A tyrosine on one of the target's helices is the landmark of this site, with side chains from two binder helices gathered around its ring. Beside it runs a strip of methionine, leucine and isoleucine, edged by polar groups. The target is a ParB-related ThiF-related cassette protein E domain-containing protein from Bacteroidota, and the binder is a 68-residue minibinder.

The target sequence, possibly a single domain of the protein: MNTNFFKQIAGLEIEGTLHLTIRKDTENIVISILLNNDACGDKAKNLIPSLIIKGTAEELDEQFFATIEKPIESTSSLMVDMENYLKAQEIAKRQSQMEKEKADREKKEKEKRAKKYNELMEKVEELAKQEKPREAWMKLPSVEEYPEHAEKIRKRRKELSALFQPNLFEID

The starting binder: SSAFSLSELLDEVEEALEGLSDPVAEAARRILEKIRDSGFNNPWTAGFLKAFARYIAEEAEEEEEEEQ

Backbone model:
């Protein structure tokens, strides 16, 4: 007598380990079926319940694979899809946290730059009020470092330089 | 008495995803489509849907707690 059990196992479109627990019970055989895919994370594995099938040997010889084929193949496909869902969710959580942290860092850096620029300009204006235009000119922020204020810096540089380097033939 | 129903649970989860276009929502929809295509007379598919719906609800509760 030939069986085709292993040929039918080989024909299942599944990934992972198929666990079969077989118990003989008087006139029946009870089979517990669990699909485990080690490539999936633990959360995906825990969503898949076991299936229990019971029948006489003759019933199972005729019906076992016809009974389990679509359910087990669908389950295998769902395990892969669940893993993809969990990965997408993790990426989205990481991206949301990274974007929040990046925005916070950019906000703090922008505020720090604005504060530093204002402090530098306050020192420049204090020196100009003390009639020290050369020192004020030397303390002006760099246009390269503060390009967002370039026109203001250039204007003030020209004004201050005129106070200690007067030029009878000055050209703008 | 609760013969309603995994189809109604599936509809509720699909409705919650309605209009969302991010990759998480799209992945969830693919799962729900396969559950619907498998039919609800498959006990593994029914069990999976219930577990998946619970998982989504738990994630929504965590997001609400973080906002508070």
């Amino acid at each position: 007598m030939n069986t085709n059990f292993f040929k039918q196992i080989a024909g299942l479109e599944i990934e992972g380990t198929l666990h079969l627990t077989i118990r003989k019970d008087t006139e029946n055989i009870v089979i517990s079926i669990l699909l485990n895919n080690d490539a999936c994370g633990d959360k995906a594995k825990n969503l898949i319940p076991s299936l229990i099938i019971k029948g006489t040997a003759e019933e199972l010889d005729e019906q076992f694979f016809a009974t389990i084929e679509k359910p087990i193949e669908s389950t295998s496909s769902l395990m892969v899809d669940m893993e993809n869902y969990l990965k997408a969710q993790e990426i989205a959580k990481r991206q949301s946290q990274m974007e929040k942290e990046k925005a916070d860092r950019e906000k703090k850096e922008k505020e720090k730059r604005a504060k530093k620029y204002n402090e530098l300009m306050e020192k420049v204006e204090e020196l100009a009020k003390q009639e020290k235009p050369r020192e004020a000119w030397m303390k002006l922020p760099s246009v390269e470092e503060y390009p967002e204020h370039a026109e203001k810096i250039r204007k003030r540089r020209k004004e201050l330089s005129a106070l200690f380097q007067p030029n009878l033939f000055e050209i703008d | 008495s609760s013969a309603f129903s995994l189809s109604e649970l599936l509809d509720e989860v699909e409705e919650a995803l309605e209009g969302l276009s991010d990759p998480v929502a799209e992945a969830a929809r693919r799962i729900l489509e396969k559950i619907r295509d498998s039919g609800f007379n498959n006990p593994w598919t029914a069990g999976f849907l219930k577990a998946f719906a619970r998982y989504i609800a738990e994630e929504a509760e965590e997001e609400e707690e973080e906002e508070q």

Every structure here is a prediction, and every verdict on binding is drawn from those models, with nothing measured.

The tyrosine is target Y85. The binder's second helix meets it with V24, A27, A28 and I31, and the third helix with F52 and Y55. Further along, binder F48 lies on the hydrophobic strip by target L78 and M82, and binder W44 reaches the far end of the site.

The first variant is W44→Q, near the start of the third helix, where the tryptophan rests against target I33, P49, L51, P71, I72 and T75 and hydrogen-bonds to the P49 backbone. It scores above the starting design and is kept. Glutamine preserves the backbone bond, adds one to target T75 and touches target I48. This corner looks greasy, but satisfying its polar groups seems to be worth more than covering it with a large ring.

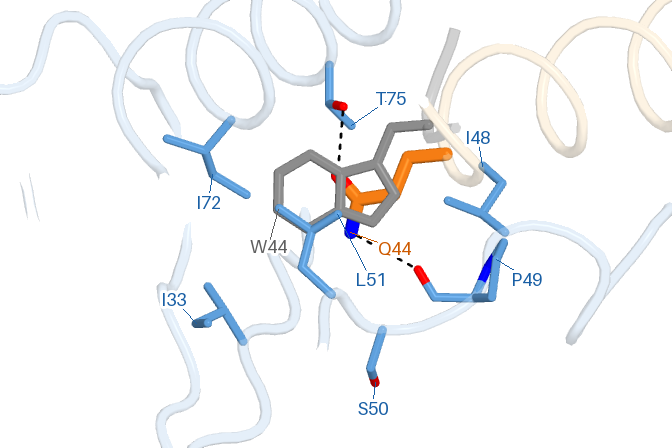
W44→Q near target I48, P49 and T75, with the old side chain gray, the new one orange and target residues blue. In every panel, a dashed line is a polar contact in that particular model; the text goes by what most predictions agree on, which may be fewer bonds.

A27→P replaces a second-helix alanine that lies against target Y85. The predicted effect is negative, so alanine stays. Proline still touches Y85, and the cost probably falls on the binder's own helix, since proline has no amide hydrogen to donate and restricts the backbone.

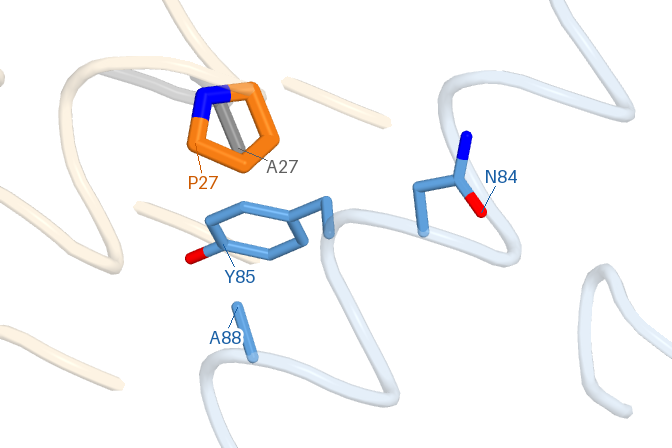
A27→P beside target N84, Y85 and A88.

In K50→N + Y55→M, both on the third helix, the lysine has no lasting target contact, while the tyrosine touches target K43, M82, Y85 and L86 and hydrogen-bonds to Q89. The pair ranks worse than the best design so far and is dropped. Methionine retains only M82 and L86. Losing the ring and its hydroxyl is a plausible cause, though asparagine, a poor helix former, may contribute.

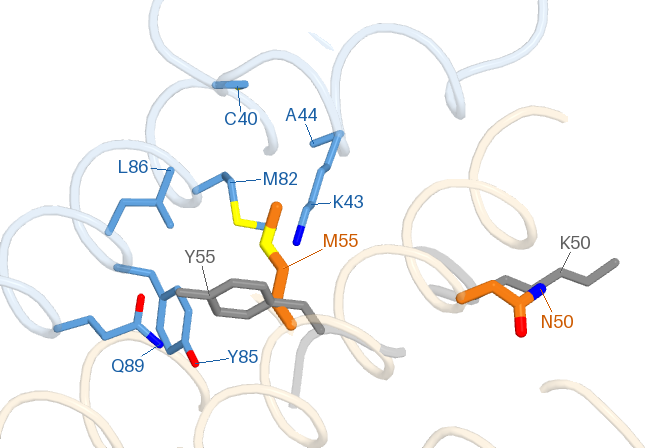
K50→N + Y55→M, with target K43, M82, Y85, L86 and Q89.

A51→L + I56→V alters a third-helix alanine that touches target L47 and an isoleucine that only grazes target Y85. The result is a predicted gain, and both replacements are carried forward. Leucine extends across target K43, A44 and L47, while valine remains marginal. Binder Y55 also gains a hydrogen bond to the target C40 backbone, giving up K43 and Y85. Leucine probably fills space that alanine leaves open, although the pairing prevents assigning credit.

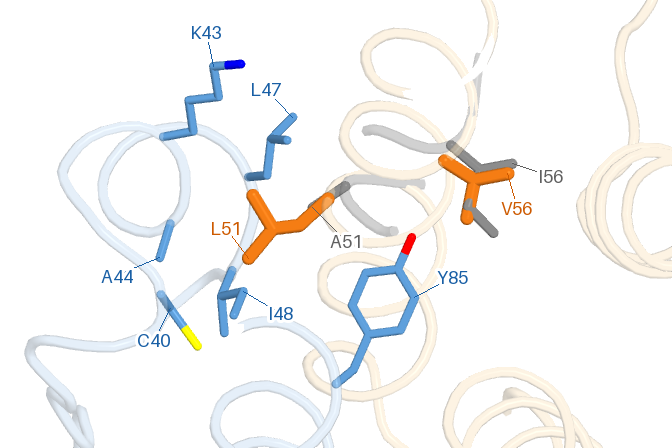
A51→L + I56→V, with target K43, A44, L47 and Y85.

Next comes F48→Y + E58→G. The phenylalanine sits among target I48, L78, M79 and M82, and the glutamate, further down the same helix, forms a salt bridge with target K43. This variant scores far below the best design so far. Tyrosine touches target I48, T75 and M79 but leaves L78 and M82, and the salt bridge disappears. A hydroxyl in nonpolar surroundings, a lost charge pair and a helix loosened by glycine could each contribute, and neither replacement is kept.

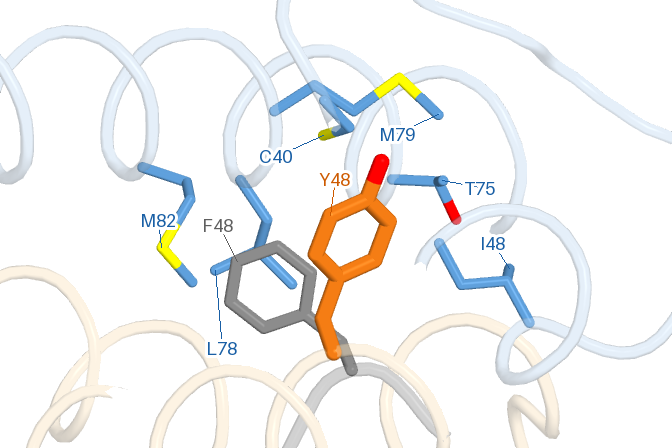
F48→Y among target I48, T75, L78, M79 and M82.

A27→K + Q44→L replaces the alanine beside target Y85 and the glutamine that hydrogen-bonds to target P49 and T75. It brings a predicted loss and is set aside. Lysine reaches target Y85 and A88. Leucine touches target L51, P71 and T75, but its side chain cannot make either hydrogen bond. That fits a polar preference at binder position 44, with the lysine's share unknown.

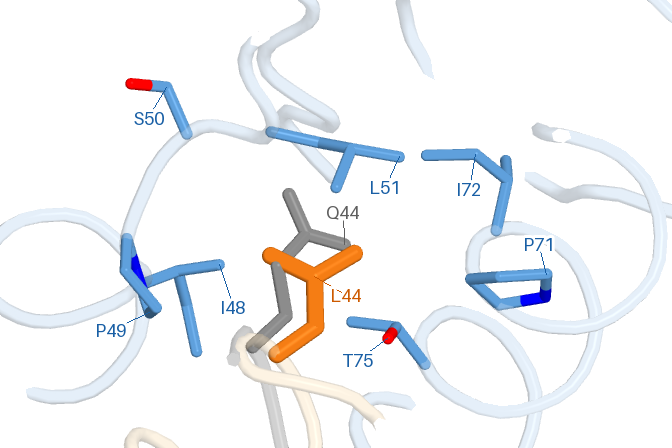
Q44→L near target P49, L51, P71 and T75.

With L51→V + E58→M, the residues exchanged are the binder leucine spanning target K43, A44 and L47 and the glutamate paired with K43. The variant ranks worse, leaving both in place. Valine holds A44 and L47 but falls short of K43, and methionine finds no stable partner. Both replacements withdraw from the same target lysine, so either might explain the loss.

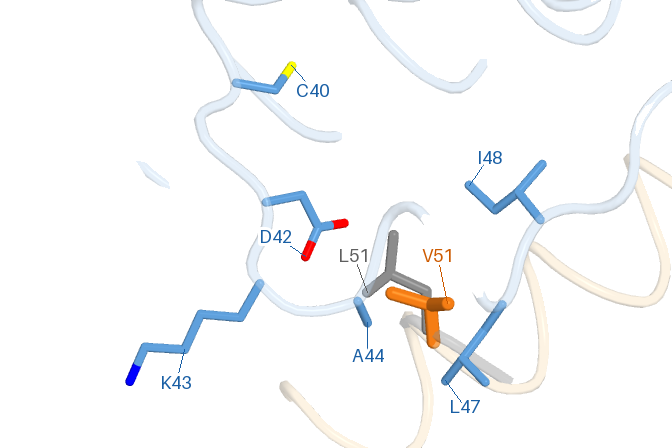
L51→V facing target K43, A44 and L47.

F48→L + L51→I changes neighbors one helical turn apart: the phenylalanine on target I48, L78, M79 and M82, and the leucine on target K43, A44 and L47. The predicted effect is negative and the pair is discarded. The new leucine keeps the ring's partners and adds target T75, while isoleucine trades K43 for target I48 and M82. Binder F52 loses M82. Such ample contact does not readily explain a loss, though a beta-branched residue at position 51 may suit the helix less well.

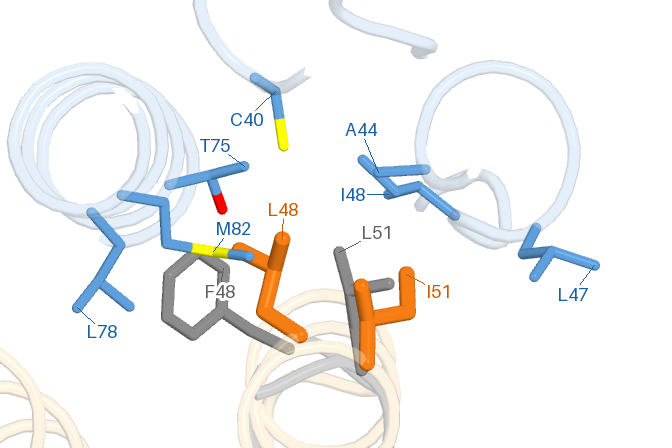
F48→L + L51→I against target A44, L47, I48, L78 and M82.

E59→G removes a third-helix glutamate that hydrogen-bonds to target Q89 and forms a salt bridge with target K93. It ranks better and becomes the best design so far. Glycine merely brushes Q89, so the contacts do not account for the gain. Exposed polar pairs often yield little net energy because water competes for them, which may be why these are dispensable.

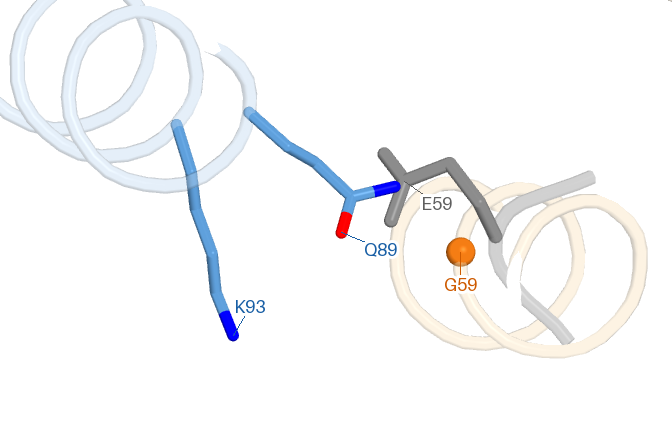
E59→G opposite target Q89 and K93.

V24→P + Q44→F acts on both ends of the interface. The valine touches target Y85, A88 and Q89, and the glutamine lies against target I48 and L51 while bonding to P49 and T75. The predicted loss is large, and neither replacement survives. Proline shifts to target A88, Q89 and A92. Phenylalanine touches target L51, P71, I72 and T75 without the hydrogen bonds, whose absence is again a likely cost.

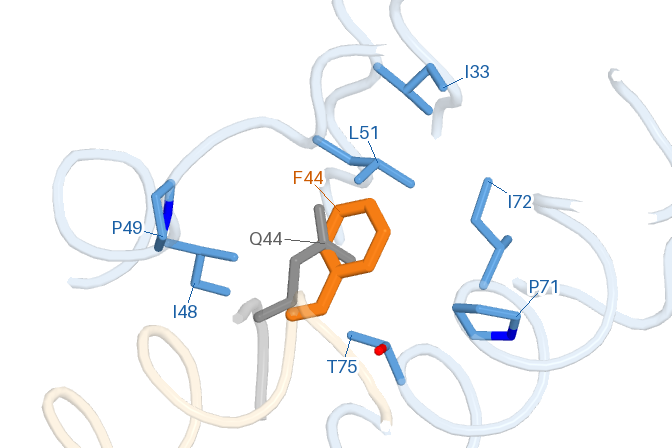
Q44→F near target P49, L51, P71, I72 and T75.

V24→P alone then replaces the same valine over target Y85, A88 and Q89. It scores about level with the best design so far, and valine is retained. Proline keeps those contacts and adds target A92; it is probably tolerated because it sits at the beginning of the second helix. This points to Q44→F as the main source of the preceding loss.

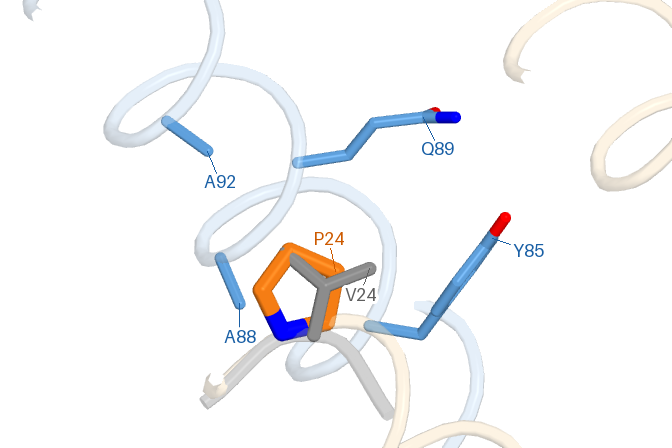
V24→P beside target Y85, A88, Q89 and A92.

F48→I + F52→L exchanges the central aromatic rings, the first touching target I48, L78, M79 and M82, the second target M82 and Y85. The ranking hardly moves, and the pair is not adopted. Isoleucine meets target I48, T75 and L78, leucine keeps M82 and Y85, and binder I31 and L51 now reach M82 too. Aliphatic side chains can apparently cover this strip about as well as rings.

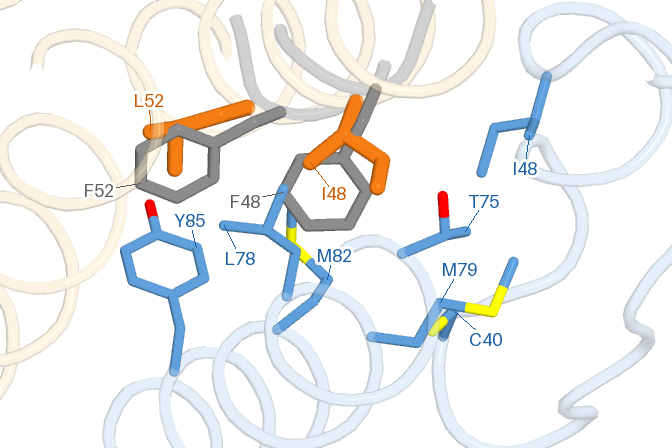
F48→I + F52→L along target I48, T75, L78, M82 and Y85.

F48→I by itself replaces only the ring lying on target I48, L78, M79 and M82. The predicted effect is neutral, so phenylalanine remains. Isoleucine swaps M79 for target T75 and keeps the rest. This tolerance hints that the earlier F48→L + L51→I loss owes more to position 51, though leucine at 48 is never tested alone.

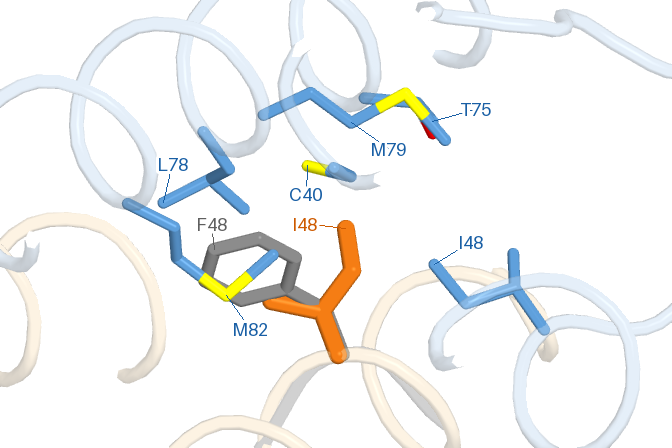
F48→I among target I48, T75, L78, M79 and M82.

S5→E + N41→A involves a serine in the binder's first helix and an asparagine in the loop before the third, neither in regular contact with the target. The variant scores above the best design so far, and both replacements are kept. Neither new residue engages the target, although binder L51 gains target M82 and binder S38 loses its hydrogen bond to target S74. The contacts offer no clear reason; an effect on the binder's own fold is possible.

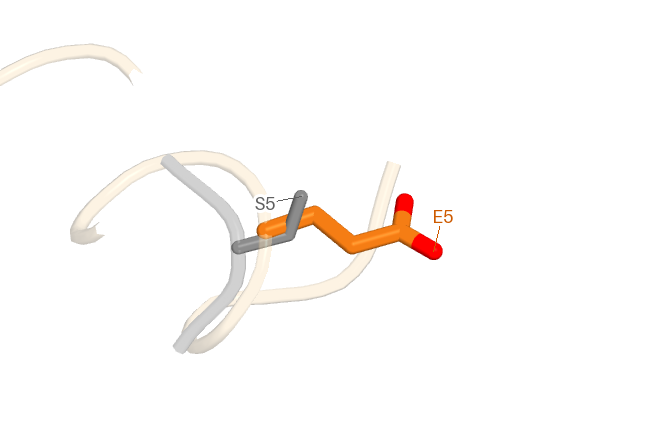
S5→E, with no target residue near enough to be drawn.

Y55→D replaces the tyrosine that lies on target M82 and L86 and bonds to the C40 backbone. A predicted loss follows, and tyrosine stays. Aspartate makes a salt bridge with target K43 and hydrogen bonds to Y85 and Q89, but abandons the former partners. These polar links seem a poor exchange for a large ring with a bonding tip, in keeping with the earlier methionine variant.

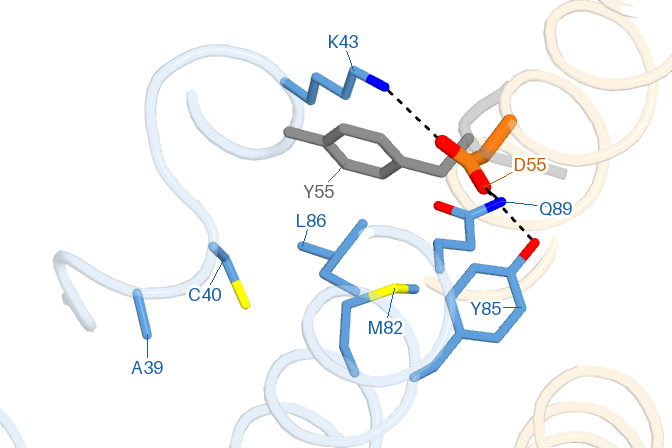
Y55→D amid target C40, K43, M82, Y85, L86 and Q89.

F52→Y adds a hydroxyl to the ring resting against target M82 and Y85. It ranks far worse and is rejected. The binder can no longer be placed reliably on the target, so there are no new contacts to interpret. Since leucine is tolerated here, the likely trouble is a polar tip forced into a snug, nonpolar space.

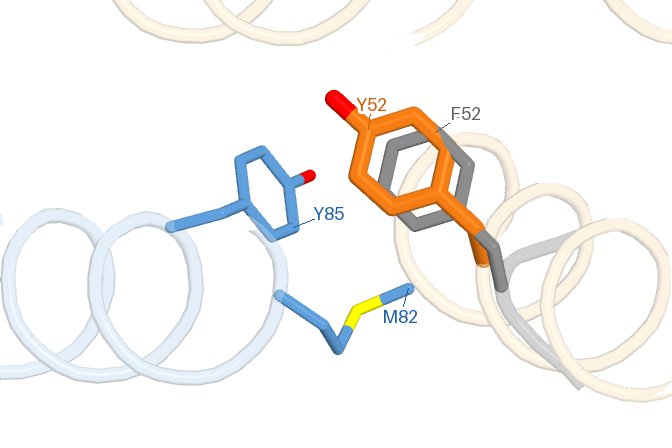
F52→Y next to target M82 and Y85.

R30→K changes a second-helix arginine that only skims target D81. The ranking is essentially unchanged, and arginine is retained. Lysine settles against D81 and forms a salt bridge, suggesting again that a charge pair at the rim need not improve predicted binding.

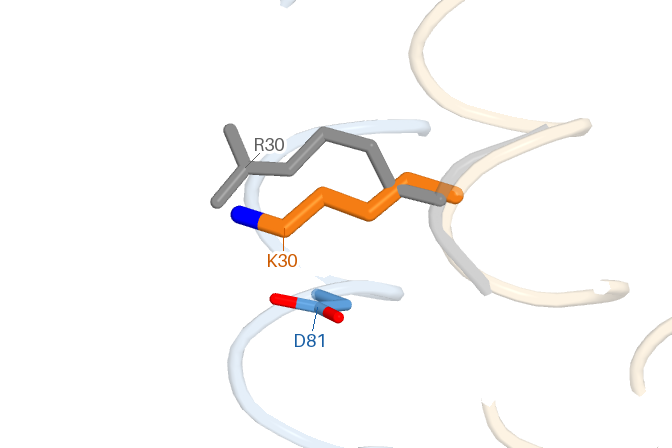
R30→K beside target D81.

The best design overall carries S5→E + N41→A + W44→Q + A51→L + I56→V + E59→G. It ranks far better than the start, and its interface is predicted with confidence.

Its sequence: SSAFELSELLDEVEEALEGLSDPVAEAARRILEKIRDSGFANPQTAGFLKLFARYVAEGAEEEEEEEQ

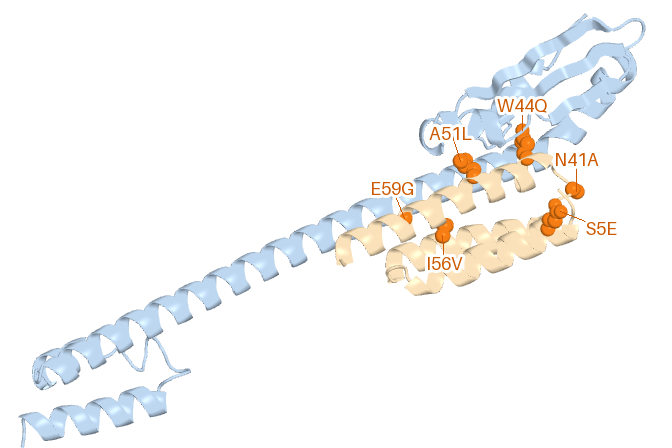
The final complex, with the target pale blue, the binder pale orange and side chains that differ from the start as orange spheres.

The predictions favor a binder with a nonpolar center and well-placed hydrogen bonds on either side. At binder position 44 they prefer glutamine, which in the final model bonds to target T75 and the backbones of I33 and P49, over the hydrophobic residues tried. Binder positions 48 and 52 call for hydrophobic side chains, aromatic or aliphatic, over target I48, L78, M82 and Y85. Tyrosine is favored at 55, covering target M82 and L86 while reaching the C40 backbone. Leucine at 51 and glutamate at 58, both touching target K43, also appear favored, though only on the evidence of paired replacements. On the second helix, the small binder residues V24, A27 and A28 cradle target Y85, while binder K34 pairs with target D81 and binder I35 covers target L78.

The models argue against a hydroxyl at binder position 52 and possibly 48, proline at 27, aspartate at 55 and perhaps beta branching at 51. Nor do they reward salt bridges for their own sake: adding one at position 30 makes no clear difference, and the design ranks better with glycine at 59 than with the glutamate that forms one.